# Fitting an antibody to an XRE family regulator

A protein surface that mixes oily and charged groups poses a chemical problem: covering the oily parts can also strip water from the charges, which then need new partners. This site on an XRE family transcriptional regulator is such a surface, mostly helical, with leucine, isoleucine and phenylalanine alongside glutamate, arginine and histidine.

Target sequence: METLRETGTESTAHADTVQKNVADIARFLQENFGQRLAAFVAGIEDPKQVGKWCSGQNSPRIDSELRLRAAYQVFRMIALAENPHTARAWMIGMNPQLEDDSPVQAIAEDRHKDVMAAARSYIKGDL

Starting antibody Fv: VH: QVQLVQSGAEVKKPGASVKVSCKAFGYTFKGYNMHWVRQAPGQGLEWVGWIIINLNIANYAQKFQGRVTMTRDTSISTAYMELSRLRSDDTAVYYCARLLLGQNAMDIWGQGTMVTVSS VL: DIQMTQSPSSVSASVGDRVTIACRASESIGNYLNWYQQRPGKAPQLLIYAADKLQSGVPSRFSGSGSGTDFTLTINSLQPEDFATYYCQQYLFASWTFGGGTKLEIK

Nothing here has been assayed; all structures and effects on binding are a model's predictions. Residues are numbered sequentially along each chain, not by an antibody scheme, and binder residues are marked heavy or light. Each variant is compared with the parent sequence, the best design up to that point.

## CDR-H3 and CDR-L3

Problem: Heavy Leu99, in CDR-H3, has no lasting contact with the target. Does heavy Leu99Glu weaken binding?

Solution: No, it greatly strengthens predicted binding and joins the parent sequence. The glutamate finds no consistent partner either, while heavy Leu55 loses its packing against target Phe40 and Gln105. These contacts do not explain the gain.

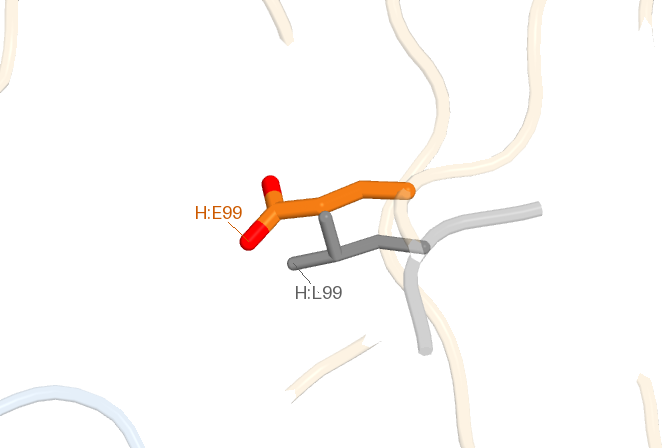
Heavy Leu99Glu, with no target residue near enough to draw; close-ups show the old side chain in gray, the new in orange and target residues in blue. Each close-up shows one of several predicted models, with close polar atoms joined by dashes; the discussion ignores those that don't recur across predictions.

Problem: Light Phe93, in CDR-L3, rests against target Glu31. Does light Phe93Gly impair binding?

Solution: Yes, predicted binding is severely impaired, so phenylalanine stays. Glycine only grazes target Glu31 and Arg88, and a new hydrogen bond from heavy Asn104 to target His85 does not compensate. Removing the ring probably costs packing and loosens the loop.

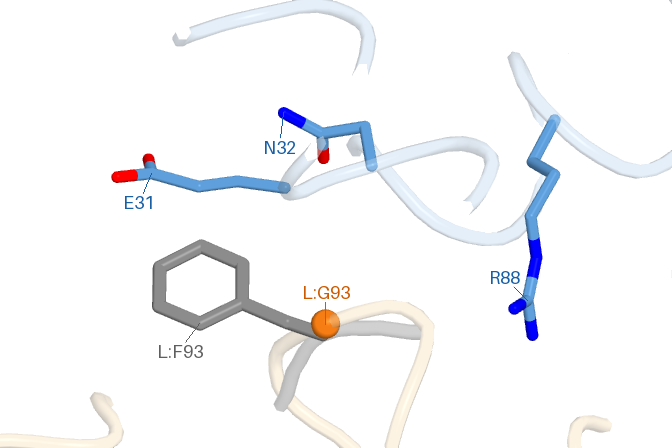
Light Phe93Gly with target Glu31, Asn32 and Arg88.

Problem: Next door, light Leu92 brushes target His85 and Arg88. What's the verdict on light Leu92Trp?

Solution: Unfavourable, with much weaker predicted binding. Both the tryptophan and light Tyr32 now lie against target Pro84. Added contact need not mean a better fit, and the bulky indole may disturb how the loop sits.

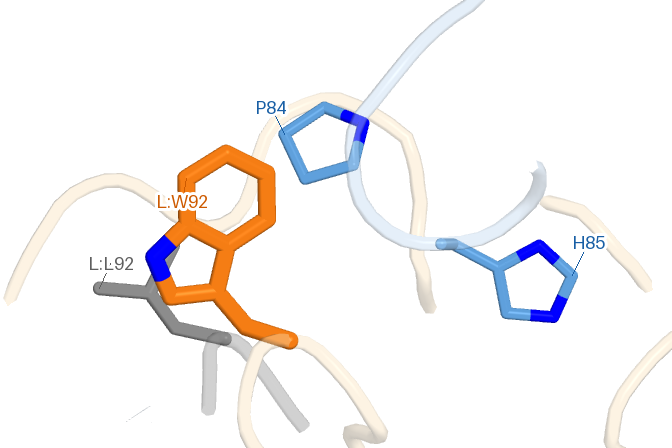
Light Leu92Trp with target Pro84 and His85.

## CDR-H2 and the neighbours of target His85

Problem: Heavy Asn54, in CDR-H2, makes glancing contact with target Ile92 and Met94. Does heavy Asn54Thr weaken binding?

Solution: Yes, the model predicts that it does. Threonine keeps only a faint contact with target Ile92. It is polar too, but its shorter, branched side chain may not put a hydrogen-bonding group where asparagine can.

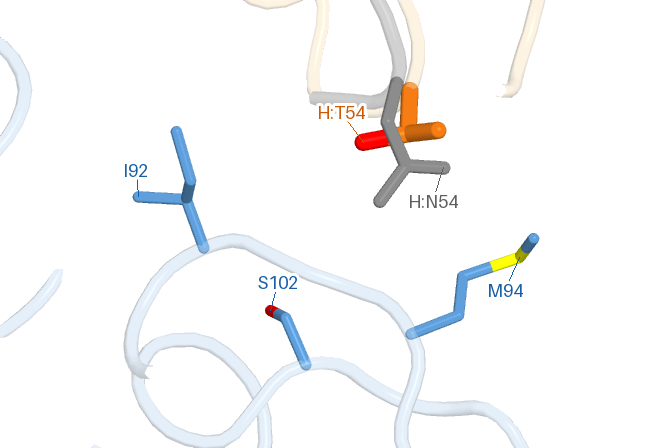
Heavy Asn54Thr with target Ile92, Met94 and Ser102.

Problem: Light Tyr32 in CDR-L1 and light Tyr91 in CDR-L3 both lean on target His85. Does combining light Tyr32Gln and Tyr91Gly impair binding?

Solution: Yes, modelled binding is impaired. Glutamine keeps the packing and adds a hydrogen bond to the histidine, while glycine loses steady contact. Aromatic rings may suit the flat imidazole better, though the loss cannot be assigned to either mutation alone.

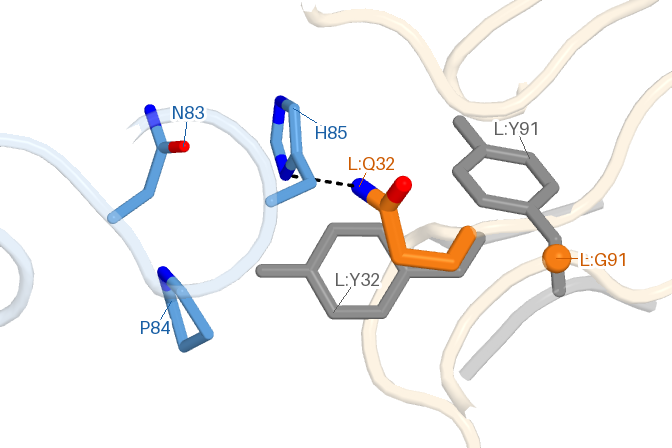
Light Tyr32Gln and Tyr91Gly with target Asn83, Pro84 and His85.

Problem: Heavy Asn104, in CDR-H3, also sits against target His85. What's the verdict on heavy Asn104Asp?

Solution: Unfavourable, with weaker computed binding. Aspartate has nearly the same shape and hydrogen-bonds to the histidine, but pulling a charged group out of water may cost more than that bond repays.

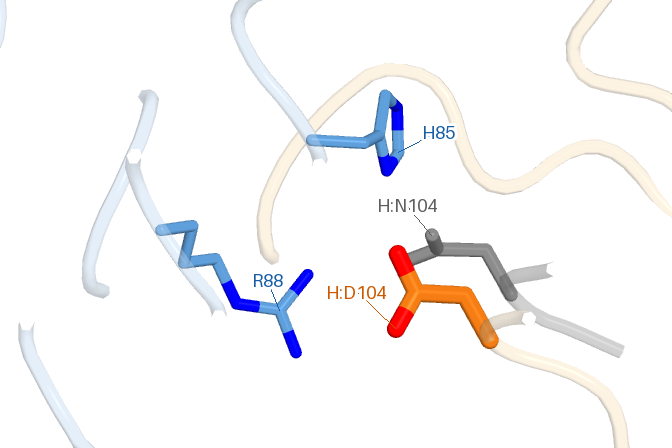
Heavy Asn104Asp with target His85 and Arg88.

## Along CDR-L3 and CDR-H2

Problem: Light Phe93Tyr adds a hydroxyl to the ring that meets target Glu31. Does it weaken binding?

Solution: Yes, predicted binding falls sharply. Tyrosine still lies against the glutamate, so the contacts offer no clear explanation. There may be no room or suitable partner for the hydroxyl.

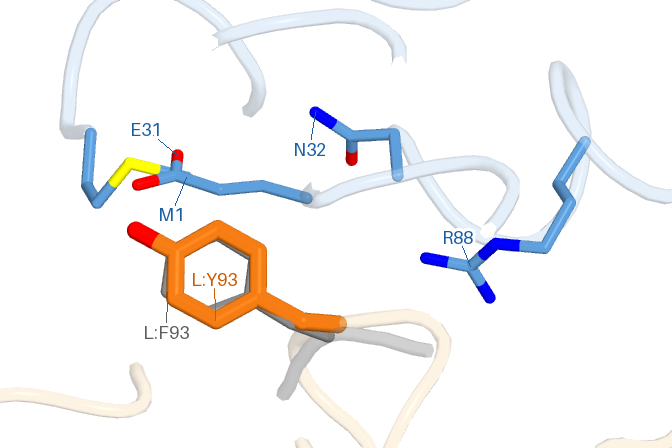
Light Phe93Tyr with target Glu31, Asn32 and Arg88.

Problem: Heavy Leu55 skims target Leu37, Ile92, Ser102 and Val104, while light Leu92 loosely contacts target His85 and Arg88. Do heavy Leu55Phe and light Leu92Asn together impair binding?

Solution: Yes, the predicted loss is large. The model cannot place this variant reliably on the target, so there are no trustworthy contacts to interpret, and either mutation or both could be responsible.

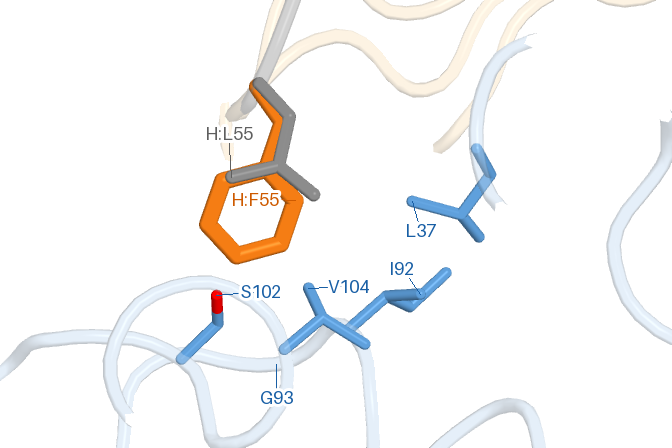
Heavy Leu55Phe, overlaid on the parent's pose, with target Leu37, Ile92, Ser102 and Val104.

Problem: Heavy Asn54Gln lengthens the amide side chain that grazes target Ile92 and Met94. What's the verdict?

Solution: Unfavourable, as predicted binding weakens. Glutamine packs against target Met94 and hydrogen-bonds to the backbone of target Asp100, and heavy Leu55 regains target Phe40. As with threonine, the likely issue is geometry: asparagine's reach seems to suit this spot, and a longer chain costs more to hold still.

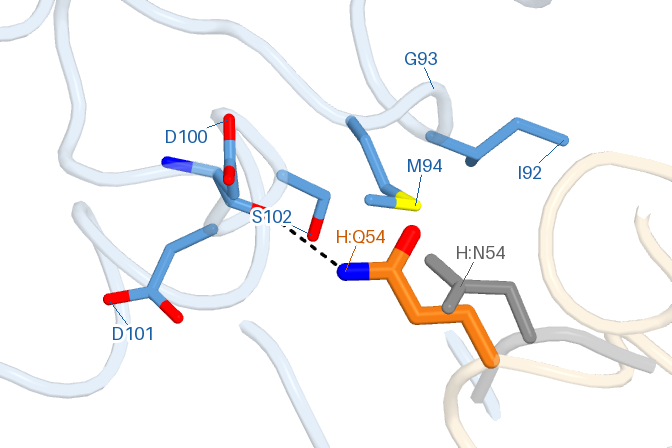
Heavy Asn54Gln with target Ile92, Met94 and Asp100.

Problem: Light Ala94 touches target Phe33 and shares a backbone-to-backbone hydrogen bond with target Glu31. Does light Ala94Leu weaken binding?

Solution: No, predicted binding looks unaffected, and the parent sequence keeps alanine. Leucine contacts target Asn32, Phe33 and Arg88, and heavy Leu55 again reaches target Phe40, but the backbone bond is gone. The gains and the loss may roughly cancel.

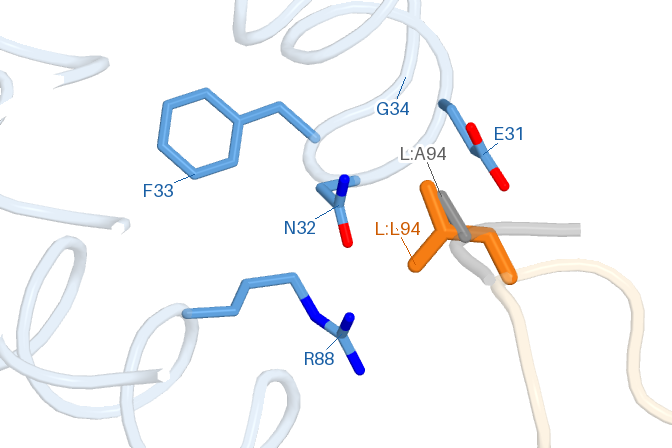
Light Ala94Leu with target Glu31, Asn32, Phe33 and Arg88.

## The heavy chain around target Ile92

Problem: Heavy Asn33, in CDR-H1, only just reaches target Ile92. Does heavy Asn33Glu impair binding?

Solution: No, it improves predicted binding and is carried forward. Glutamate forms a salt bridge with target Arg88 and packs against Ile92, while heavy Trp50 settles onto target Phe33. The side chain probably does two jobs, with its carboxylate pairing with the positive charge and its methylene groups meeting the isoleucine.

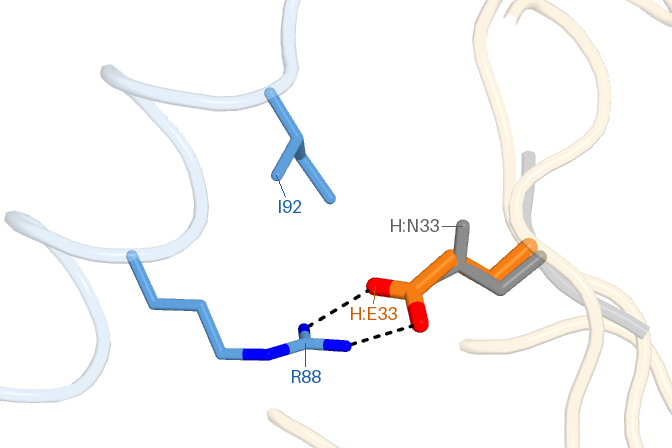
Heavy Asn33Glu with target Arg88 and Ile92.

Problem: In CDR-H2, heavy Ile52 presses on target Ile92, and heavy Leu55 brushes target Leu37, Ile92, Ser102 and Val104. What's the verdict on heavy Ile52Leu with Leu55Phe?

Solution: Unfavourable, with far weaker predicted binding and no dependable model of the complex. Both variants containing heavy Leu55Phe fare badly, which casts suspicion on the larger ring, but neither tests it alone.

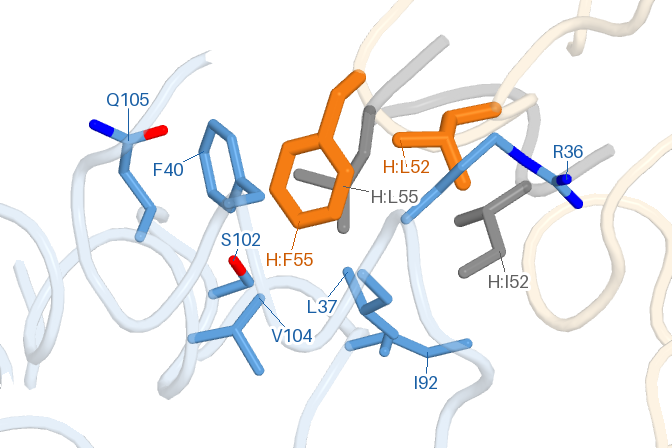
Heavy Ile52Leu and Leu55Phe with target Leu37, Phe40, Ile92 and Val104.

## The target helix at His85 and Ala89

Problem: Heavy Asn104 lies against target His85, and in the current parent the backbone of light Leu92 hydrogen-bonds to that histidine. Do heavy Asn104Phe and light Leu92Phe weaken binding?

Solution: Yes, by a wide predicted margin. Two new rings might crowd the histidine, but the variant's placement is too uncertain to show this, and their effects cannot be separated.

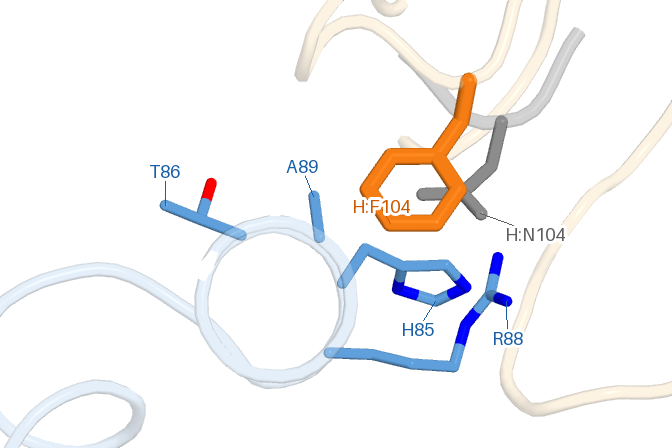
Heavy Asn104Phe with target His85, Thr86, Arg88 and Ala89.

Problem: Heavy Asn104Val swaps the amide beside target His85 for a small, branched hydrocarbon. Does it impair binding?

Solution: Yes, computed binding is greatly impaired. Valine still touches the histidine, and heavy Glu99 gains a salt bridge with target Arg88. However, light Leu92 loses its backbone bond to target His85, and heavy Trp50 leaves target Phe33. Taken with the aspartate result, this suggests that a neutral amide here helps the surrounding interface fit.

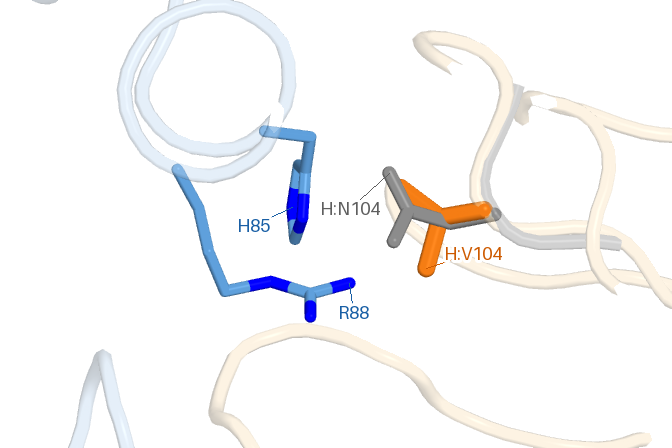
Heavy Asn104Val with target His85 and Arg88.

Problem: Neither heavy Leu101 in CDR-H3 nor light Ala51 in CDR-L2 stays in touch with the target. What's the verdict on heavy Leu101Pro with light Ala51Asn?

Solution: Favourable: predicted binding improves, and both enter the parent sequence. Proline nestles against target Ala89, while the asparagine makes no regular contact. Proline may also stiffen the loop in a useful shape, but the credit belongs to the pair.

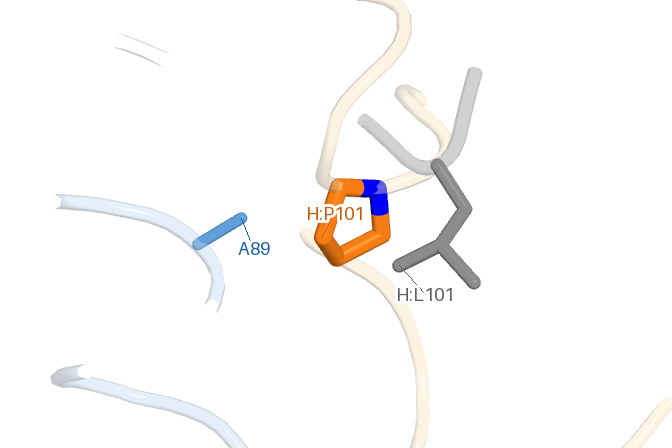
Heavy Leu101Pro with target Ala89.

Problem: Light Tyr32 flanks target His85. Does light Tyr32Val weaken binding?

Solution: Yes, predicted binding drops steeply, so tyrosine stays. Valine still contacts the histidine, and heavy Trp50 and Asn54 gain packing against target Ile92 and Met94, respectively. But the salt bridge from heavy Glu33 to target Arg88 disappears, as do the backbone bond from light Tyr91 to target His85 and the contact between heavy Trp50 and target Phe33. The tyrosine ring may help position both chains on the target.

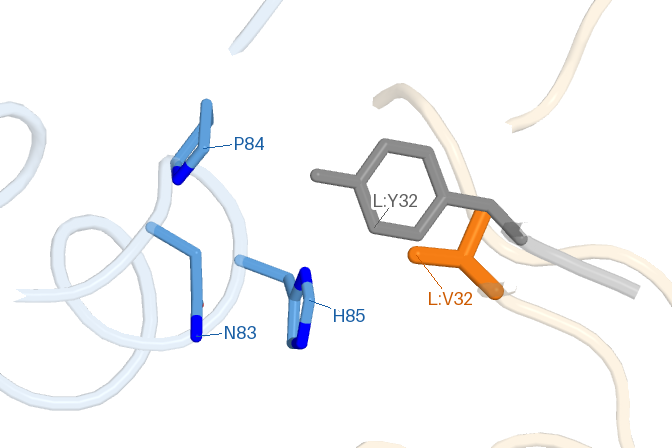
Light Tyr32Val with target Asn83, Pro84 and His85.

## The whole interface

The best design of the series carries heavy Asn33Glu, Leu99Glu and Leu101Pro, plus light Ala51Asn. It is predicted to bind far better than the start, and its interface is modelled with confidence.

Final sequence: VH: QVQLVQSGAEVKKPGASVKVSCKAFGYTFKGYEMHWVRQAPGQGLEWVGWIIINLNIANYAQKFQGRVTMTRDTSISTAYMELSRLRSDDTAVYYCARELPGQNAMDIWGQGTMVTVSS VL: DIQMTQSPSSVSASVGDRVTIACRASESIGNYLNWYQQRPGKAPQLLIYANDKLQSGVPSRFSGSGSGTDFTLTINSLQPEDFATYYCQQYLFASWTFGGGTKLEIK

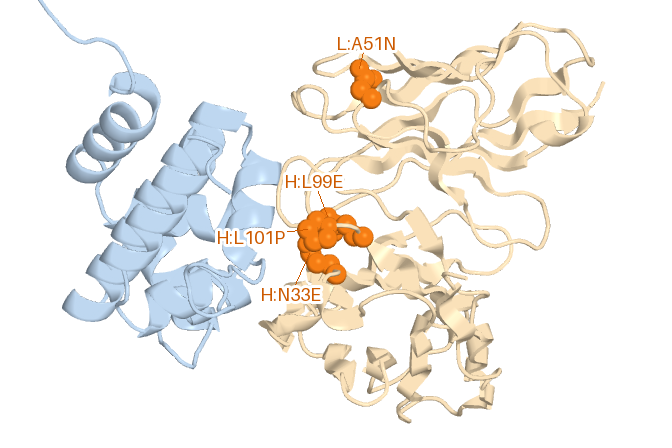
The final complex, with the target in pale blue, the binder in pale orange and side chains that differ from the start as orange spheres.

The predictions favour a binder that surrounds target His85 with aromatic rings at light 32 and probably light 91, a small neutral amide at heavy 104, and backbone hydrogen bonds from light Tyr91 and Leu92. Target Glu31 is best met by phenylalanine at light 93, while light 94 accepts alanine or leucine.

On the heavy chain, they favour glutamate at 33 to pair with target Arg88. Heavy Ile52 and Leu55 give target Ile92 aliphatic partners, and heavy Asn54 hydrogen-bonds to its backbone. Heavy Trp50 covers target Phe33, and heavy Ile57 covers target Arg36, Leu37 and Phe40, though neither position is varied. Glutamate is strongly preferred to leucine at heavy 99 without a clear structural reason, and heavy Pro101 and light Asn51 are favoured together.

The changes to avoid are trimming the light-chain rings, adding a hydroxyl at light 93, putting tryptophan at light 92, and replacing the asparagine at heavy 54 or 104, with phenylalanine at heavy 55 also suspect. At this site, an extra contact often fails to improve predicted binding when the side chain that makes it has a different size, shape or charge.